Side-chain changes in a nanobody modelled against an Archangiaceae protein kinase

The target was a serine/threonine protein kinase from Archangiaceae, possibly represented here by a single domain. All structures and binding effects described below were computed, and none was measured in a laboratory.

The target sequence was MVLSVLVSLLVVTAPSGDGWNTYANSRYGYSVAVPAGLQGQGESGNGDGQEFQDSTGKAVLKVWASPVVELDGTPESKTDLAWNRKAAVERWRKQKVRITYQPKGKGWWVLSGEDSQGRVLYLKQLEKEGVVYGFEWSHPKGAKAWQDATARIARDFKLP

The starting binder, a 119-residue nanobody, was QVQLVESGGGLVQAGGSLRLSCAASGSISSKNISGWYRQAPGKQRELVATIDSESTTHYADSVKGRFTISRDNAKNTVYLQMNSLKPEDTAVYYCRHIQFGVFSPAEYWGQGTQVTVSS

A model of the two together, with the target as the first chain:
Amino acid sequence: MVLSVLVSLLVVTAPSGDGWNTYANSRYGYSVAVPAGLQGQGESGNGDGQEFQDSTGKAVLKVWASPVVELDGTPESKTDLAWNRKAAVERWRKQKVRITYQPKGKGWWVLSGEDSQGRVLYLKQLEKEGVVYGFEWSHPKGAKAWQDATARIARDFKLP
Amino acid sequence: QVQLVESGGGLVQAGGSLRLSCAASGSISSKNISGWYRQAPGKQRELVATIDSESTTHYADSVKGRFTISRDNAKNTVYLQMNSLKPEDTAVYYCRHIQFGVFSPAEYWGQGTQVTVSS
């Protein structure tokens, strides 16, 4: 366990005064605020994003971006914002996550939910210039450590 | 994480055949879509054929009936059998692999293999 976690360090901005950090993704140019106490699990092999976890593994932030592409050459297979929302709803249904809030607007949507293990989840995606950006934040319901984290993550999720 | 290597390109007379191979290595997911695209000089890259993990296929109209895409899951390899080749099939052919990651598809491309069809 000890020392073999050499997190490949990307360009990292200085931590804020309250222990939060910023993850800046060089491939897609987005950045996201990372709650205090979360550690990166290593950037994905294709450089699209990363997962961060607290020491218990129960507070998890996943962040990523992906290009809009046609999977099989038909317009119906285009992986735009609507396609990604449908996929997320299907995934949450299989994970037994109950959707509690699902607003959407021009170029974005949110799903909020609760799973059977007492966790709350917040998933947001935005589409800009042919790329879909997103994060999914989850933590134990009612945990005071995370009381205002969702709003800050959403506010400070910056697209290029 | 996933590397793709194309092979099987070359020079062939019109009416001839070639078989392209795309070998994938690394962490391959069971849910994926693979395909072939081509790009002739001065043109945009265009779809040739796709095959998903359930072996459902799709072909561009220009190759339908002449080209067949297939897969060998044990070898993580996708093939494009190209019959009745025409000079207009001349292009660099690229293998494309999409697999479904944590939230969205992950897309990978090979380096390409040249196909030249002489009249």
């Amino acid at each position: 366990m000890v020392l073999s976690v050499l997190v490949s360090l990307l360009v990292v901005t200085a931590p804020s005064g309250d222990g939060w950090n910023t993850y800046a993704n060089s491939r897609y140019g987005y950045s996201v605020a990372v709650p205090a106490g979360l550690q990166g699990q290593g950037e994905s092999g294709n450089g699209d994003g990363q997962e961060f976890q607290d020491s218990t593994g129960k507070a998890v932030l996943k962040v990523w971006a992906s290009p809009v592409v046609e999977l099989d050459g038909t317009p119906e297979s285009k992986t735009d914002l609507a396609w990604n929302r449908k996929a997320a709803v299907e995934r949450w249904r299989k994970q037994k996550v109950r959707i509690t809030y699902q607003p959407k607007g021009k170029g974005w949507w949110v799903l909020s939910g609760e799973d059977s293990q007492g966790r709350v989840l917040y998933l947001k995606q935005l589409e800009k210039e042919g790329v879909v950006y997103g994060f999914e934040w989850s933590h134990p319901k009612g945990a005071k450590a995370w009381q205002d984290a969702t709003a800050r993550i959403a506010r400070d999720f910056k697209l290029p | 994480q996933v590397q793709l290597v194309e092979s099987g390109g070359g020079l062939v007379q019109a009416g001839g055949s070639l078989r392209l191979s795309c070998a994938a290595s690394g962490s391959i997911s069971s849910k994926n879509i693979s395909g072939w695209y081509r790009q002739a000089p001065g043109k945009q890259r265009e779809l040739v054929a796709t095959i998903d993990s359930e072996s459902t296929t799709h072909y561009a109209d220009s190759v339908k009936g002449r080209f067949t895409i297939s897969r060998d899951n044990a070898k993580n390899t996708v093939y494009l059998q190209m019959n009745s080749l025409k000079p207009e099939d001349t292009a660099v052919y690229y293998c494309r692999h999409i697999q479904f990651g944590v939230f969205s598809p992950a897309e990978y491309w090979g380096q390409g293999t040249q196909v030249t069809v002489s009249s």

The site on the target comprised strand residues Lys62, Trp64, Ala65, Ser66, Pro67 and Glu136, helical residues Trp83, Asn84 and Arg91, and loop residues Asn46, Asp48, Val69 to Thr74 and Thr79. Numbering runs sequentially along each chain and follows no antibody scheme. Each trial altered the best design so far, called the incumbent, and was compared with it.

With I33T in CDR1 and V102R in CDR3 in place, the first variant was predicted to engage the target less well than the starting design. Binder Ile33 had rested against target Leu71, while Val102 had grazed target Lys62 and Arg91. The variant could not be placed reliably, but a weakened hydrophobic contact or repulsion between positive charges might have been responsible.

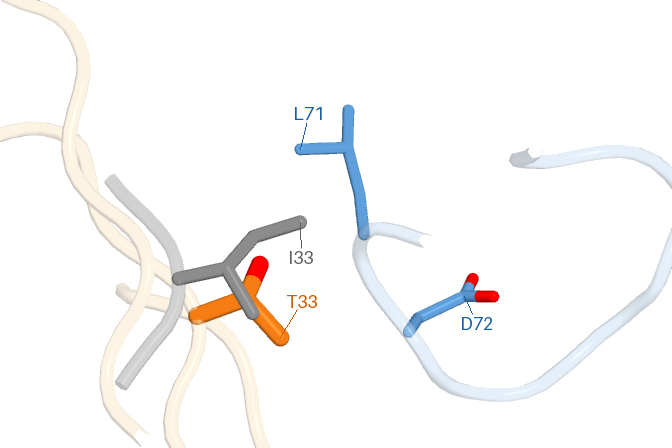
I33T beside target Leu71 and Asp72, with the old side chain in gray, the new one in orange and target residues in blue. Here and below, any dashes link polar atoms that lie close in one sampled model; the description keeps to bonds found in a majority of the models.

The second trial combined R96Y, F103L, P105D and E107L in CDR3, and was predicted to underperform the incumbent by a wide margin. Binder Arg96 had hydrogen-bonded to the backbone of target Glu70 and Leu71, and Phe103 had lain against target Lys62, Trp64 and Arg91. The binder's Pro105 and Glu107 had been peripheral. Tyrosine could hardly reproduce arginine's bonds, but without a dependable model no single substitution could be blamed.

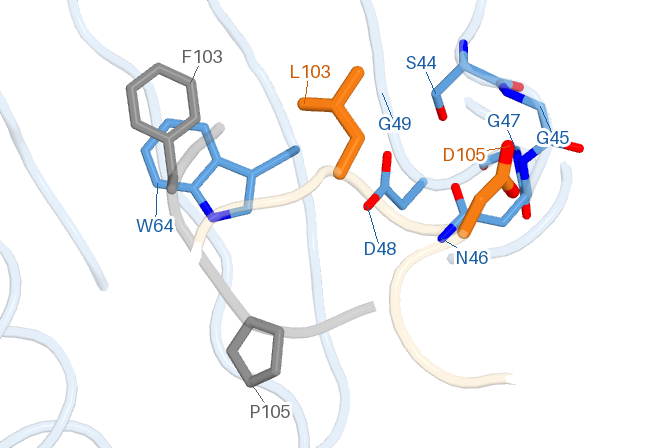
F103L and P105D overlaid on the earlier pose, with target Ser44 to Gly49 and Trp64.

In the third trial the binder was changed by T50R in CDR2, and the predicted consequence was severe impairment. Binder Thr50 had sat against target Asp72. Arginine might seem a natural partner for aspartate, yet no credible complex emerged, perhaps because the long side chain could not fit where threonine had.

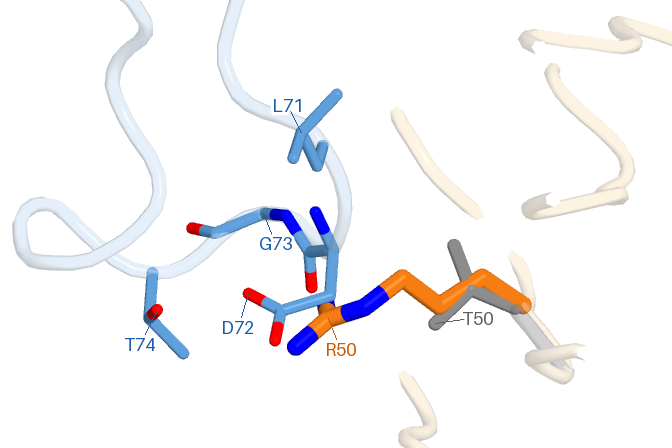
T50R overlaid on the earlier pose, with target Leu71 to Thr74.

The fourth trial introduced I98L and F103K in CDR3, which on this prediction would make binding much weaker. Binder Ile98 had touched target Leu71. The new contacts were uncertain, though lysine at 103 would have traded an aromatic ring for a positive charge near target Lys62 and Arg91, a plausible source of repulsion.

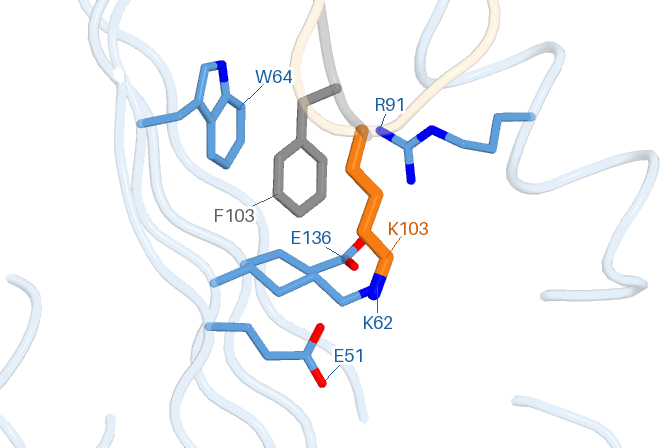
F103K overlaid on the earlier pose, with target Glu51, Lys62, Trp64, Arg91 and Glu136.

The S104G variant, built from the incumbent in the fifth trial, was predicted to be by far the stronger binder and was carried forward. Binder Ser104 had skimmed target Trp64 and Ser66, and glycine only skimmed target Ser66 and Asn84, so these contacts did not explain the gain. Glycine may instead have let CDR3 settle differently, since binder Phe103 now lay along target Lys62 to Trp64, Leu123 and Gly134 to Glu136.

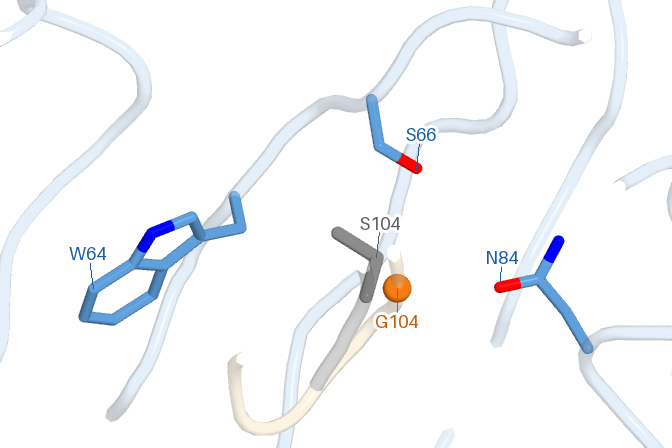
S104G with target Trp64, Ser66 and Asn84.

F103Y, in the sixth trial, appeared to have little effect on predicted binding, and the incumbent was retained. The binder's tyrosine kept contact with target Trp64 and reached Ser44, but gave up phenylalanine's other partners. Why this cost so little was unclear, although the shared contact with Trp64 may have mattered most.

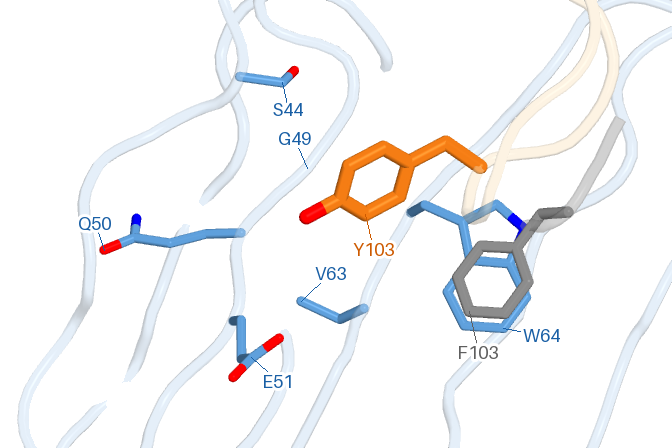
F103Y, with the old binder overlaid on the new pose, near target Ser44, Val63 and Trp64.

With H58Y in CDR2 and I98M in CDR3, the seventh variant was predicted to engage the target far worse than the incumbent. Binder His58 had adjoined target Asp72, and Ile98 had adjoined target Leu71. No trustworthy pose was obtained. A larger ring or a longer, more flexible chain might each have disturbed the fit around this target loop.

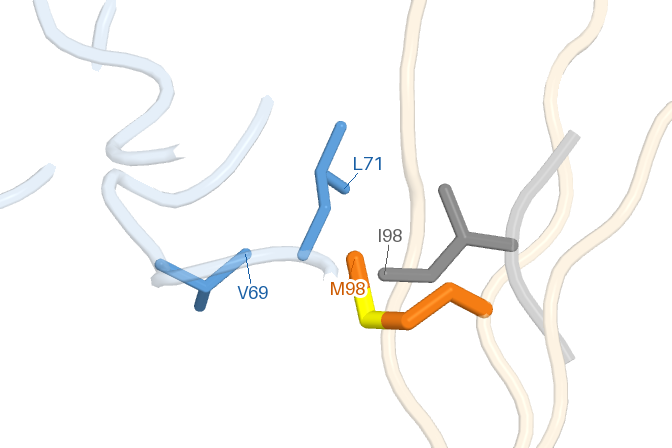
I98M with target Val69 and Leu71.

The eighth trial paired F103Y with G104F and fell far short of the incumbent in predicted binding. Binder Tyr103 hydrogen-bonded to target Lys62 and lay against Trp64, Arg91 and Glu136. Binder Phe104 also met target Trp64, but Pro105 lost its contact with target Thr79. Because F103Y alone had been neutral, the bulk at 104 was the likelier cause, perhaps through displacement of the loop.

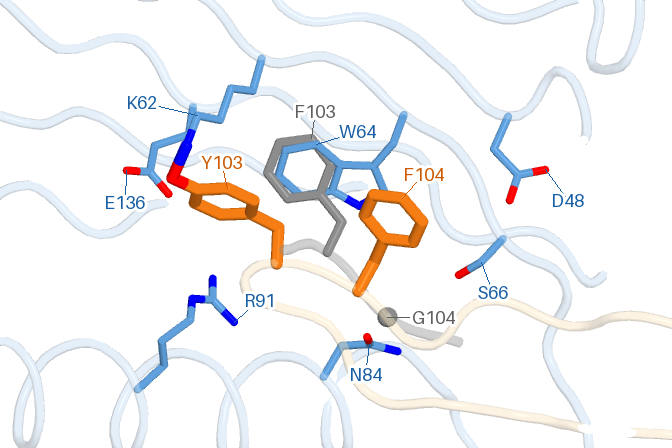
F103Y and G104F with target Lys62, Trp64, Ser66, Arg91 and Glu136.

In the ninth trial the binder received H58N, F100I, F103Y and G104T, and a large impairment was predicted. Binder Asn58, Tyr103 and Thr104 formed hydrogen bonds to the target's Asp72 backbone, Lys62 and Ser66, respectively, and Val102 gained contact with target Arg91. However, binder Phe100 had bridged target Leu71 and Trp83, whereas isoleucine merely brushed Leu71, and binder Arg96 lost its bond to the Leu71 backbone. The new bonds apparently failed to offset these losses.

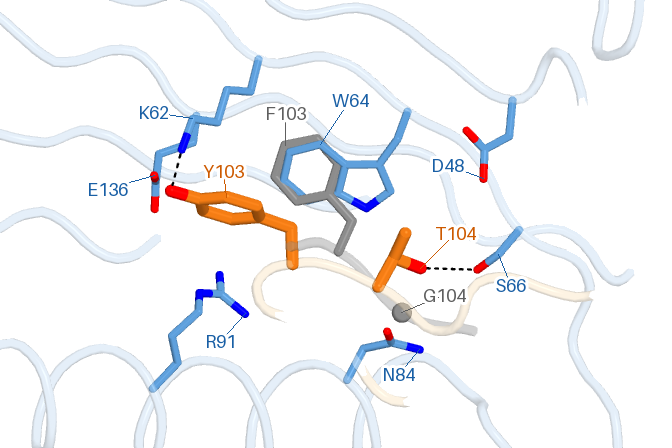
F103Y and G104T with target Asp48, Lys62, Trp64, Ser66 and Arg91.

The tenth trial made only I33L, which was expected from the model to weaken binding greatly. In the incumbent, binder Ile33 touched both Leu71 and Asp72 of the target, whereas leucine reached only Leu71. Binder Thr50 also lost target Asp72, and Arg96 its bond to the Leu71 backbone. Moving a single branch point thus seemed to unsettle neighbouring contacts, suggesting that shape mattered here as well as hydrophobicity.

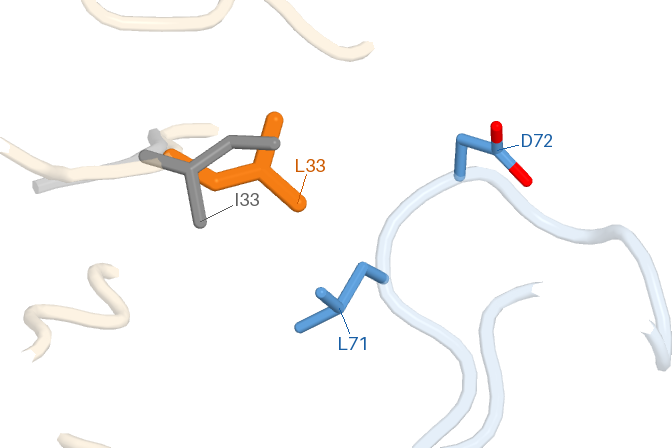
I33L with target Leu71 and Asp72.

The P105E variant of the eleventh trial was predicted to be much the weaker binder. Binder Pro105 had rested on target Thr79, and the variant had no well-defined placement. A charged carboxylate may have been poorly suited to the largely nonpolar surface around target Pro67, Val69 and Trp83.

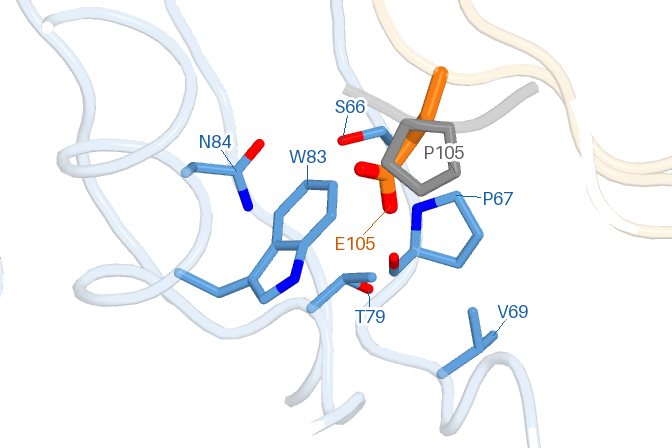
P105E overlaid on the earlier pose, with target Pro67, Val69, Thr79 and Trp83.

F103L, in the twelfth trial, appeared to leave predicted binding essentially unchanged and was not retained. The binder's leucine kept target Lys62, Val63 and Trp64, lost phenylalanine's remaining contacts, and bonded through its backbone to target Gln125. Binder Glu107 gained a backbone hydrogen bond with target Asn46. An aromatic ring therefore seemed dispensable at 103 if another substantial, uncharged side chain covered Trp64.

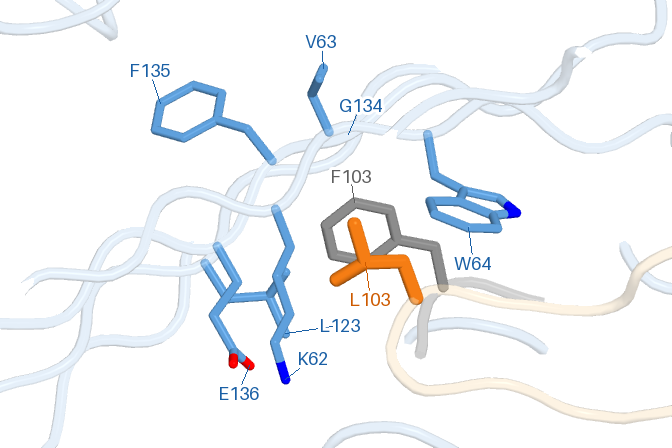
F103L with target Lys62 to Trp64, Leu123 and Gly134 to Glu136.

With F100K, F103Y, A106K and Y108D in CDR3, the thirteenth variant was modelled as engaging the target far less well. Binder Lys106 formed a salt bridge with target Asp48, which alanine had scarcely reached, and Tyr103 bonded to target Lys62 and Trp64. However, binder Lys100 kept target Trp83 but lost Leu71, and Asp108 retained little of tyrosine's contact with target Asn46. The favourable charge pair evidently did not rescue the combination.

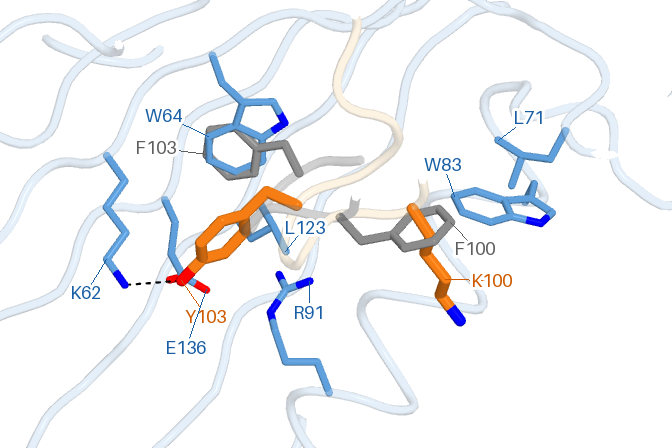
F103Y and F100K with target Lys62, Trp64, Leu71, Trp83 and Arg91.

The fourteenth trial brought together T50E, F100L, G104L and E107D, and stood far below the incumbent in predicted binding. The complex was too uncertain to interpret directly. Glutamate at binder position 50 would have faced the like charge of target Asp72, and leucine at 104 might have crowded the space glycine left near target Ser66. The smaller side chains at 100 and 107 could also have contributed.

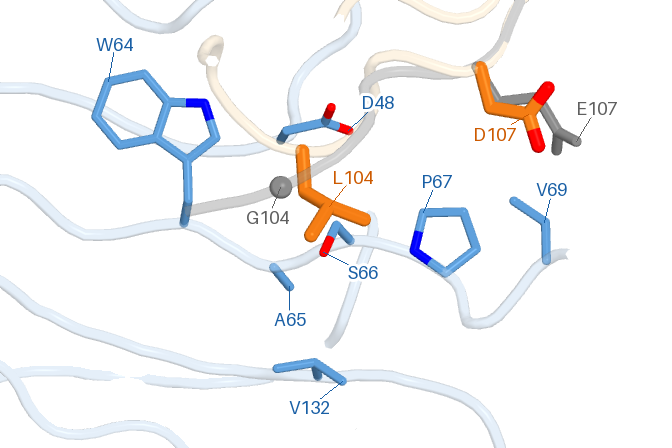
G104L and E107D overlaid on the earlier pose, with target Trp64 to Pro67 and Val69.

In the fifteenth trial the binder was changed by S55G in CDR2 and P105V in CDR3. Enhanced binding was predicted, and both were carried forward. Binder position 55 made no consistent contact before or after. Where proline had touched target Thr79, Val105 lay against target Pro67 and Trp83 and formed a backbone hydrogen bond with Ser66. Valine offers a nonpolar side chain and the amide hydrogen that proline lacks, which could explain the gain, although it was not tested alone.

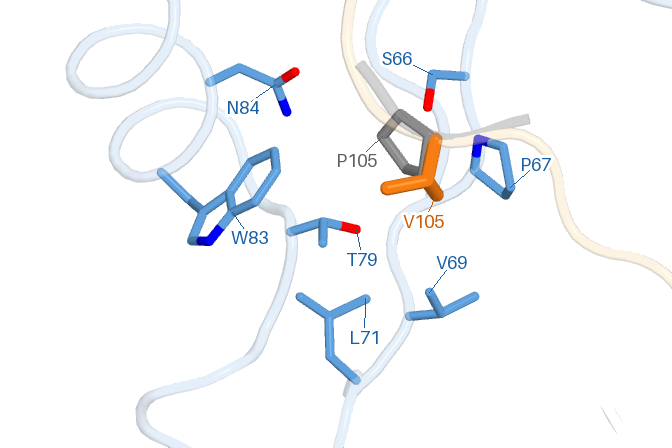
P105V with target Ser66, Pro67, Thr79 and Trp83.

The sixteenth trial introduced R96H, which on this prediction would make binding weaker. Binder Arg96 had bonded to the backbone of target Glu70 and Leu71, whereas histidine made no lasting contact, presumably being too short. New contacts from binder Ile98 and Glu107 to target Val69 did not make up the difference.

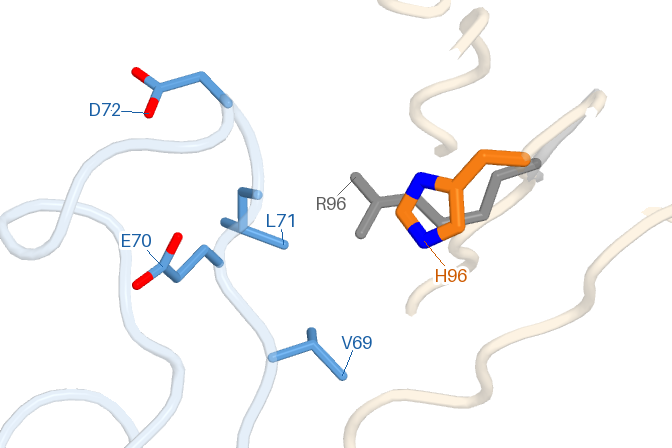
R96H with target Val69 to Asp72.

The seventeenth variant, carrying H58Q and G104H, was computed to be a much weaker binder than the incumbent. Binder Gln58 preserved the contact with target Asp72, and His104 reached target Trp64. Although binder Glu107 gained target Val69, Thr50 lost Asp72, Val105 lost Pro67 and Arg96 lost its bond to Leu71. As with phenylalanine, a ring at 104 may have shifted the binder, though H58Q could not be excluded.

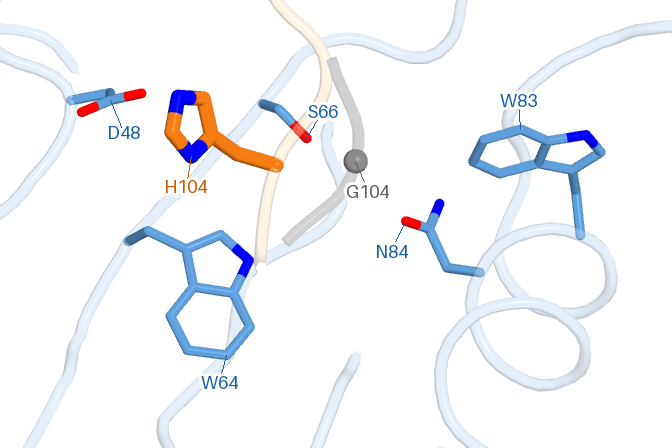
G104H with target Asp48, Trp64, Ser66, Trp83 and Asn84.

F100I, F103Y, G104T and A106H, in the eighteenth trial, appeared to improve predicted binding and were carried forward. Binder Tyr103 hydrogen-bonded to target Lys62 and Glu136 and, through the backbone, to Trp64. Binder Thr104 nestled against target Asp48, Trp64 and Ser66, while His106 bonded to target Asn46 and Asp48, which alanine had hardly approached. These gains seemed to outweigh the faint contacts of binder Ile100 and the loss of the Arg96 bond to target Leu71 and the Val105 contact with target Trp83. Three of these substitutions had fared badly in the ninth trial, so the reversal might reflect His106, the retention of His58, or the intervening S55G and P105V.

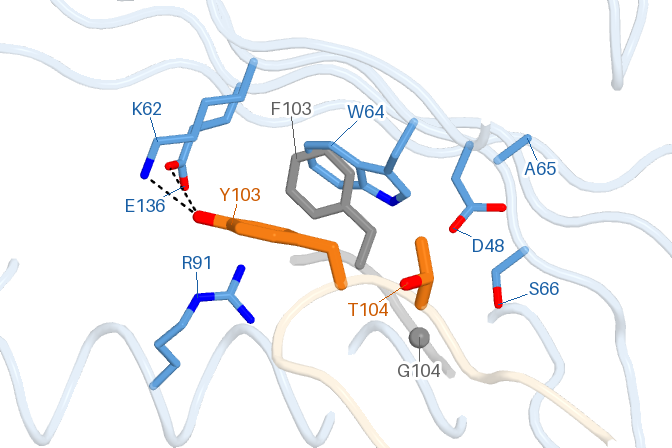
F103Y and G104T with target Asp48, Lys62, Trp64, Ser66, Arg91 and Glu136.

This variant was the best overall, with a confidently modelled interface and far better predicted binding than the starting design, from which it differed by S55G, F100I, F103Y, S104T, P105V and A106H.

Its sequence was QVQLVESGGGLVQAGGSLRLSCAASGSISSKNISGWYRQAPGKQRELVATIDSEGTTHYADSVKGRFTISRDNAKNTVYLQMNSLKPEDTAVYYCRHIQIGVYTVHEYWGQGTQVTVSS

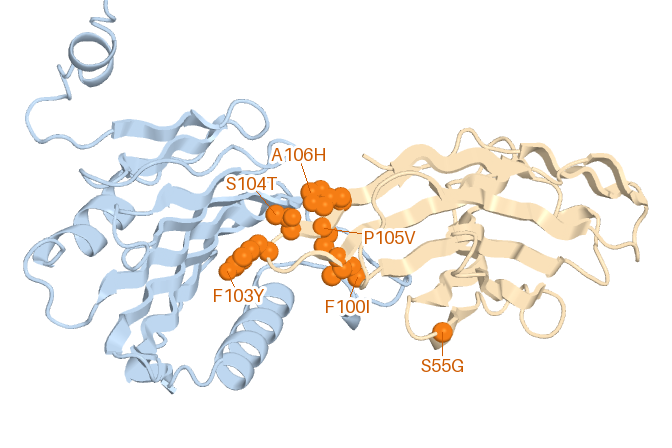
The final complex, with the target in pale blue, the binder in pale orange and side chains differing from the start as orange spheres.

The predictions favoured a binder that held two parts of this target. At the target's Glu70 to Asp72 loop, they favoured keeping binder Ile33 and Ile98 against Leu71, Thr50 and His58 against Asp72, and the long Arg96 reaching the backbone. Along the target strand from Lys62 to Pro67, they favoured a substantial, uncharged side chain at binder position 103, glycine or, in the final context, threonine at 104, and nonpolar valine at 105. Histidine at 106 supplied hydrogen bonds to target Asn46 and Asp48, and Val102 lay against target Arg91. They disfavoured leucine at 33, arginine at 50, histidine at 96 and glutamate at 105. Less certainly, since these were tried only in combinations, they argued against large side chains at 104 and positive charges at 102 or 103, near target Lys62 and Arg91.